# A minibinder against a bacterial maleylpyruvate isomerase domain protein

The starting design was an 89-residue minibinder set against a patch of helices and loops on its target, a bacterial mycothiol-dependent maleylpyruvate isomerase metal-binding domain-containing protein. Every structure and effect reported here was computed rather than measured.

Target sequence: MKDRKNAVLAAIDDNWRQFRNSLDKLVSEDMSKPGVLGDQSVTDIVGHITSWEWELVTSLDRGAIEPVGNVDQFNEREKERKSETEPRKIVEDMDQVHRSLRDQLAKAPSAYFEPFDPFRELIDSSTVLHYQEHGSEIRIWAAKNSHSPSNP

Starting binder sequence: SSKYSGLNKEEKIEVAEEVVAILKDDDMEIEEKVEEIDELVSGLIENVENPLLKKGLKQFRDLYNNDPEFNKKFYTRLMSKFLNEIKSQ

Structure prediction before any mutation:
């Protein structure tokens, strides 16, 4: 159980580092360009990940999963709530929330890291799976759009 | 008595696969999904021997009954983990 928790935490840390590297390679002006995922920008994606990491923080603190109702409606409300927030603040908030999440995960019962526990699915879907999926979307977009790609 | 009493391994797999199919069905009404999934998962709970799997199934049932519209991917992935465990036994 402790070995499983440590392996999951290490995977989270490694995938976070890779995701953060995808962001660090972007110039500031690219952060707000639409079209990374549908009409969403990198800033929109960062805000989305941050909202779900915060929900995980609150669930961990409570010791119970608190579903937010319909996930699509939650995502829409969160995007609108953040729509006028400066991109640098969005990234700062992401970094702050992730530190809080990492502290909560370190304190969390090892049982939450068992494969059949619903907390484990919430942990995976809010962290590693998010970083991998959206990191890939950002890197693909950046290869095409973050500077004028040269014709081969 | 119960439709799901005394399920063998293949029958447990079929029941779990039905739950996944219902979760993925975009045309079925949510109230119908809740009724069907509650019955199917309760049947699995009665027939699985692994206590961690049984606990996970109970937690799944409670979550889905309380907020079935939360996150289809979340529920589908969790149920798929249960299915894979049943197959491996």

The binder's helix 4 laid Phe74, Arg77, Leu78, Lys81, Phe82 and Glu85 along a target surface that mixed nonpolar Phe116, Pro118 and Leu122 with acidic Glu121 and Asp124. The preceding binder loop brought Asp67, Phe70 and Asn71 against the target stretch from Pro67 to Val71. From binder helix 3, Gln59 and Leu63 met target Pro118, and Leu63 also reached target Ile65.

## Helix 4 and the surface around target Phe116

The L78K mutation replaced binder Leu78, which rested against target Pro118 and Glu121. Benchmarked against the parent sequence (the best design so far, here the starting one), the variant ranked far lower for predicted binding. It could not be placed reliably on the target. Lysine probably brought a charge into a spot that needed a nonpolar partner for the proline ring.

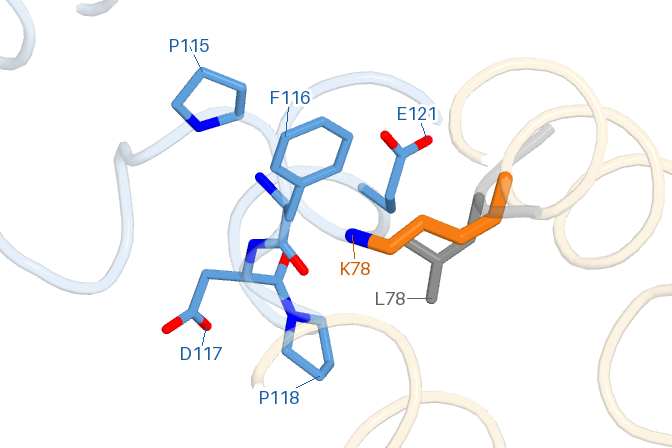
L78K is shown with the old side chain in gray, the new one in orange and target residues, including Phe116, Pro118 and Glu121, in blue. Here and below, any dashes link polar atoms that lie close in one sampled model; the description keeps to bonds found in a majority of the models.

One turn along helix 4, F82P replaced the binder phenylalanine that leaned on target Phe116. This form was predicted to grip the target much less tightly, and no dependable binding geometry emerged. Proline removes the aromatic ring and also tends to disrupt a helix, so either change could have been responsible.

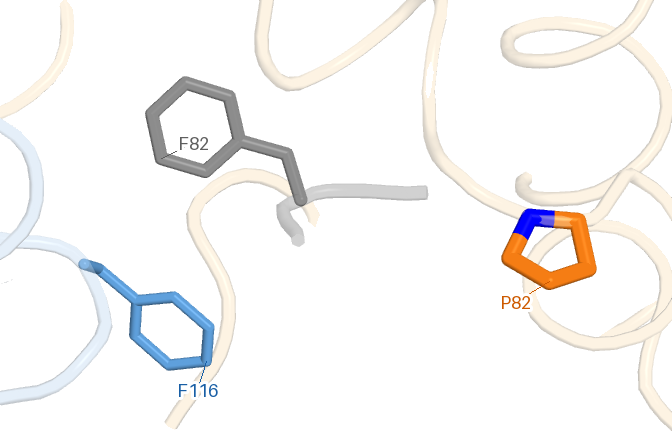
The F82P variant is laid onto the earlier design's pose beside target Phe116.

N50R altered binder Asn50, a loop residue that only grazed target Phe116. The variant's predicted affinity sank below that of the parent sequence. Arginine made the same glancing contact, so the contacts did not explain the loss.

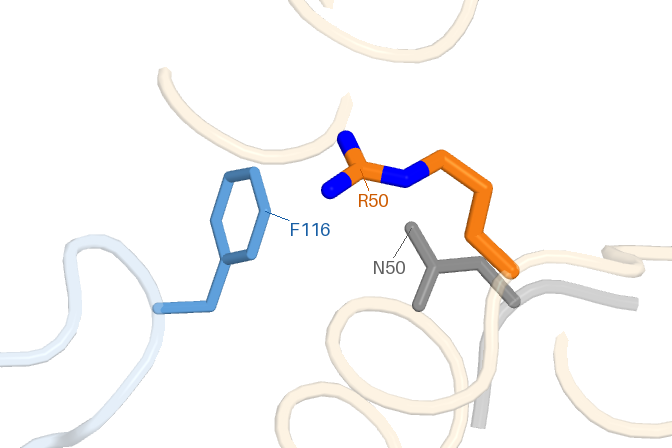
N50R is shown next to target Phe116.

F74L changed binder Phe74, whose ring sat against target Pro118, Glu121 and Leu122. The binder bearing F74L was modelled to engage the target less tightly than the parent sequence did. Leucine kept the contacts with Glu121 and Leu122 but lost Pro118, as did binder Leu63. New packing of binder Leu78 against target Phe116, and of binder Lys81 against Glu121, did not compensate. The smaller side chain apparently could not span the patch, despite being hydrophobic.

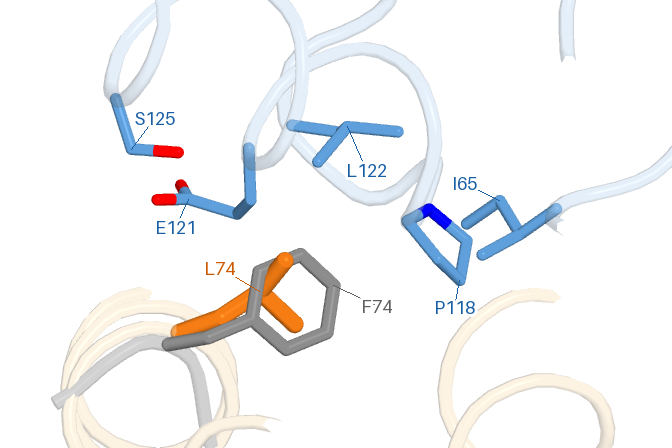
F74L is shown among target Ile65, Pro118, Glu121, Leu122 and Ser125.

R77K replaced binder Arg77, which touched target Glu121 and Leu129 and formed a salt bridge with the glutamate. In the prediction, this variant engaged the target less strongly than the parent sequence did. Lysine still lay against Glu121, but the salt bridge and the Leu129 contact disappeared, and binder Phe70 came away from target Pro67. Positive charge alone seemed insufficient, perhaps because arginine reaches farther and has a broader tip. The starting design remained the parent sequence.

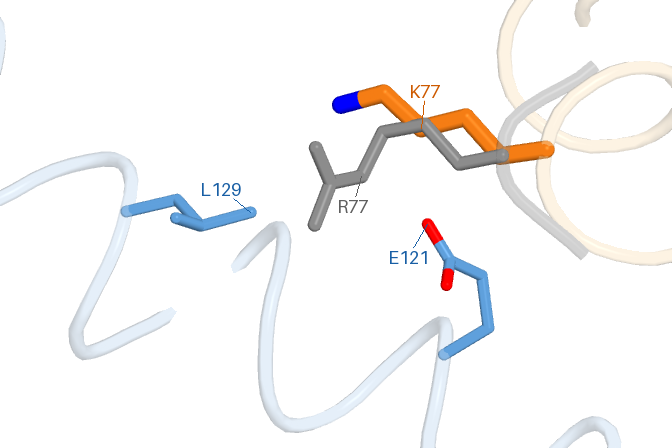
R77K is shown with target Glu121 and Leu129.

## The binder loop and neighbouring helix 3

D67Y put a tyrosine in place of binder Asp67, a loop residue in contact with target Pro67. Compared with the parent sequence, the variant ranked higher for predicted binding. Tyr67 kept that contact, and binder Leu63 now reached the same proline. Aromatic rings often stack well on proline, which probably made tyrosine a better partner than a small, charged aspartate. D67Y was carried forward.

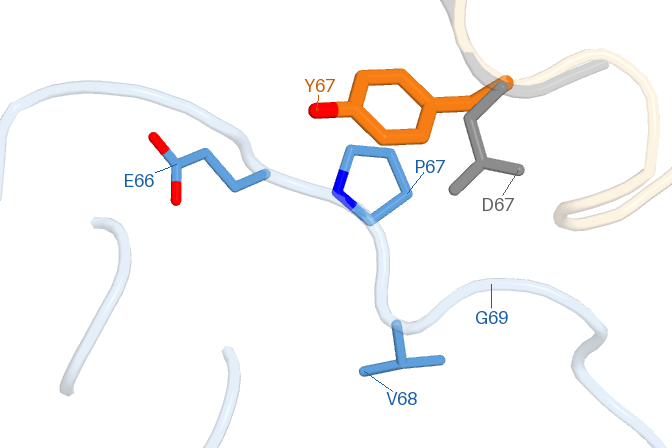
D67Y is shown beside target Glu66, Pro67, Val68 and Gly69.

On this new background, G56Y added a large side chain to binder helix 3, where Gly56 had only brushed target Phe116. The G56Y form was expected to hold the target less tightly than the parent sequence. Tyr56 met target Phe116 and Asp117, while binder Lys81 gained contact with Phe116 and a hydrogen bond to the backbone of target Pro115. However, Lys81 lost its salt bridge to target Asp124, and binder Phe70 lost its backbone hydrogen bond to target Val71. The added bulk may have shifted the binder, trading established interactions for less useful ones.

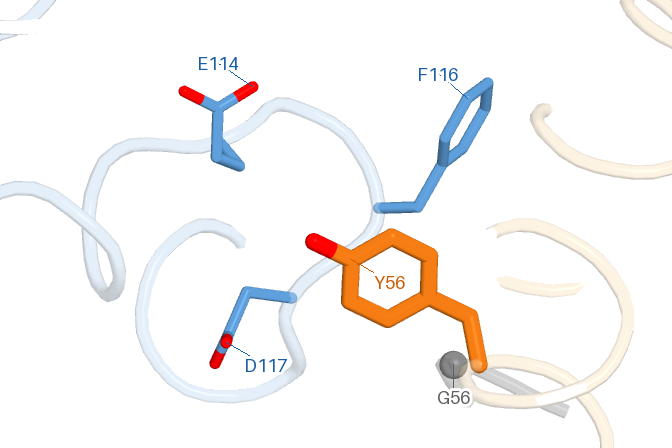
G56Y is shown near target Glu114, Phe116 and Asp117.

F70S removed the ring of binder Phe70, which in the parent sequence touched target Trp52, Pro67, Val68 and Val71 and shared a backbone hydrogen bond with Val71. Computed affinity fell below that of the parent sequence. Serine contacted target Pro67 and Gly69 and hydrogen-bonded to the Gly69 backbone, and binder Lys81 ended up near the like-charged target Arg120. The new polar bond was probably a poor exchange for broad nonpolar packing and the link to Val71.

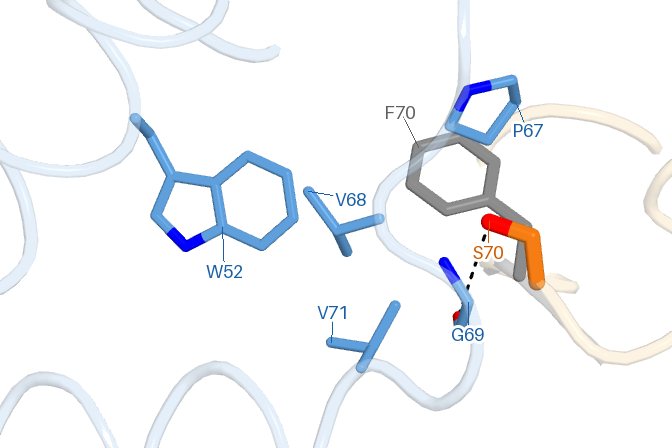
F70S is shown with target Trp52, Pro67, Val68, Gly69 and Val71.

## Helix 4 opposite target Glu121

R77E reversed the charge of binder Arg77, which still lay against target Glu121 and formed a salt bridge with it. The binder carrying R77E was predicted to engage the target less tightly than the parent sequence did. Glu77 sat close to Glu121, so repulsion had likely replaced attraction.

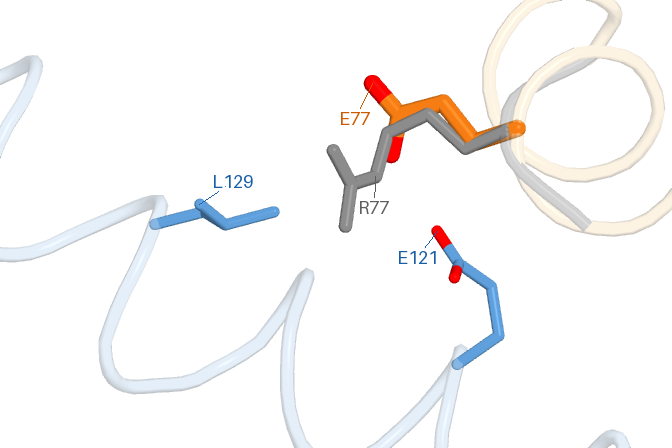
R77E is shown alongside target Glu121 and Leu129.

K81Q neutralized binder Lys81, which formed salt bridges with target Glu121 and Asp124. As modelled, the variant engaged the target about as strongly as the parent sequence did. Glutamine hydrogen-bonded to Glu121, and binder Leu78 picked up target Phe116. These gains may have offset the lost bridges, or the bridges may have contributed little, as is common near solvent. The parent sequence kept Lys81.

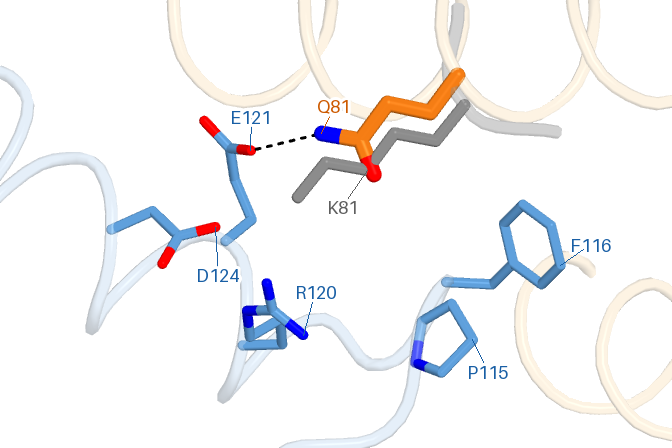
K81Q is shown with target Pro115, Phe116, Arg120, Glu121 and Asp124.

F74N placed a small amide where binder Phe74 covered target Pro118, Glu121 and Leu122. Set against the parent sequence, the variant ranked far lower for predicted binding. Its position on the target was too uncertain to assign contacts. Asparagine presumably lacked both the reach of phenylalanine and the nonpolar character that leucine had preserved.

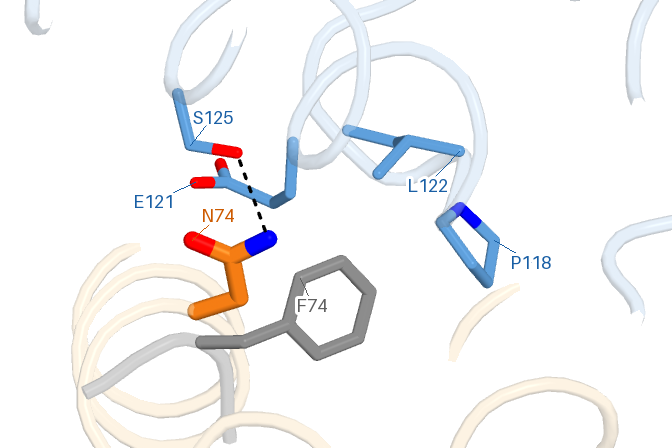
F74N is shown facing target Pro118, Glu121, Leu122 and Ser125.

## Where the binder loop meets helix 4

F70W enlarged the ring of binder Phe70, the loop residue lying against target Trp52, Pro67, Val68 and Val71. This form was predicted to grip the target more tightly than the parent sequence. Trp70 packed against target Ile65 and Pro67, giving up the other packing contacts but preserving the backbone hydrogen bond to Val71. Binder Glu69 also gained a backbone hydrogen bond to target Asn70. The indole may have seated the loop better, with fit mattering more than the number of residues touched. F70W joined D67Y in the parent sequence.

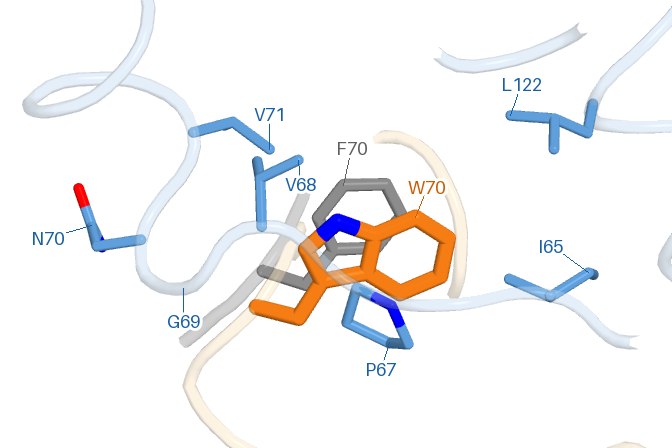
F70W is shown with target residues including Ile65, Pro67, Asn70 and Val71.

F74E introduced an acid in place of binder Phe74, which still rested on target Pro118, Glu121 and Leu122. The variant's expected affinity dropped far below that of the parent sequence. No trustworthy arrangement of the complex was found. A carboxylate was probably costly to bury against proline and leucine, particularly beside the negative Glu121.

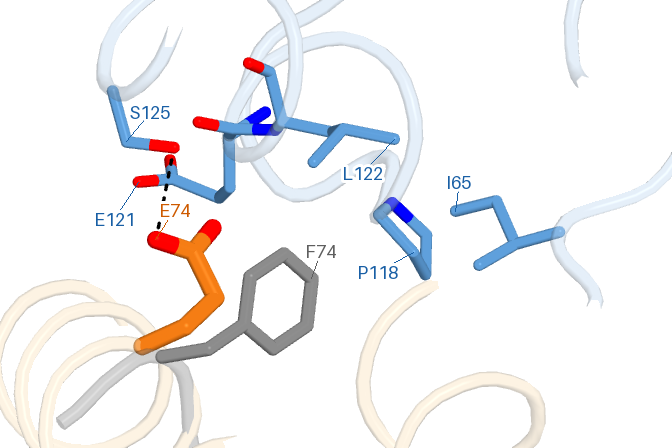
F74E is shown among target Ile65, Pro118, Glu121, Leu122 and Ser125.

F74H swapped the same binder phenylalanine, with the same target neighbours, for a smaller and more polar ring. The binder bearing F74H was computed to engage the target less tightly than the parent sequence did. Histidine retained target Pro118 and Glu121 but lost Leu122. Like leucine, it covered only part of the patch, which could explain why both were penalized, though less severely than asparagine or glutamate.

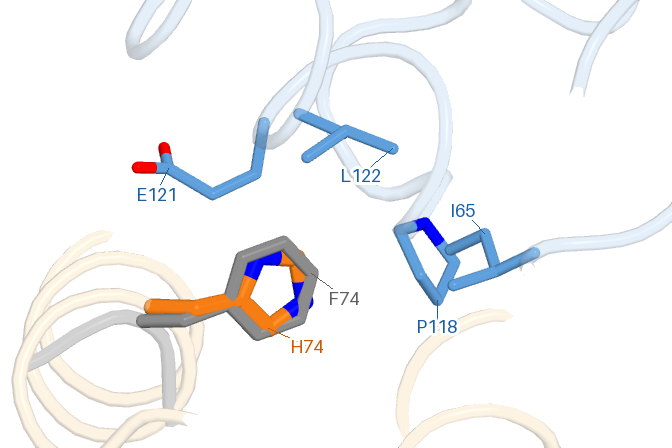
F74H is shown with target Ile65, Pro118, Glu121 and Leu122.

W70D replaced binder Trp70, which lay on target Ile65 and Pro67 and bonded through its backbone to target Val71. In the prediction, this variant engaged the target far less strongly than the parent sequence did. Aspartate kept only the Pro67 contact, and the bond from binder Glu69 to target Asn70 vanished too. The large ring therefore seemed to help hold the loop where its backbone could pair with the target.

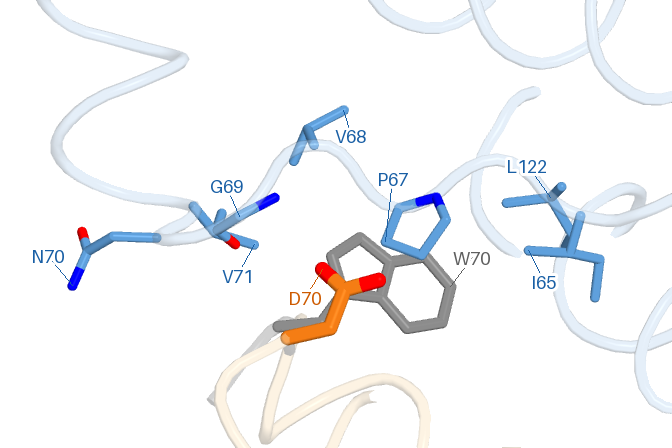
W70D is shown with target residues including Ile65, Pro67, Asn70 and Val71.

## The whole interface

The best design was D67Y+F70W, which ranked far above the starting design for predicted binding and had a confidently modelled interface.

Final binder sequence: SSKYSGLNKEEKIEVAEEVVAILKDDDMEIEEKVEEIDELVSGLIENVENPLLKKGLKQFRDLYNNYPEWNKKFYTRLMSKFLNEIKSQ

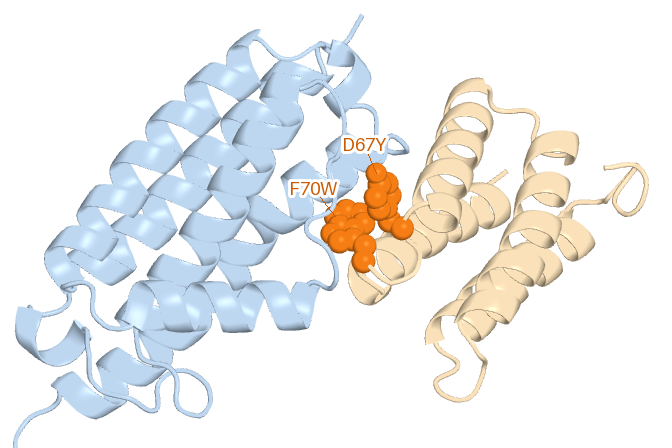
The final complex is shown with the target in pale blue, the binder in pale orange and the side chains from D67Y+F70W as orange spheres.

The predictions favored aromatic binder side chains over the target's prolines and their nonpolar neighbours. In the binder loop, that meant tyrosine at 67 and tryptophan at 70 around target Pro67, together with backbone hydrogen bonds to target Asn70 and Val71. On binder helix 4, they favored phenylalanine at 74 to span target Pro118 and Leu122. Binder Leu78 and Phe82 were also preferred, though each was compared with only one drastic replacement.

Opposite target Glu121, arginine was favored at binder position 77 over lysine or glutamate, although it retained only a packing contact in the final model. Binder position 81 accepted either lysine or neutral glutamine. On the binder, the predictions argued against small polar or acidic residues at 70 and 74, lysine at 78, proline at 82, and the bulkier residues tried at 50 and 56 beside target Phe116.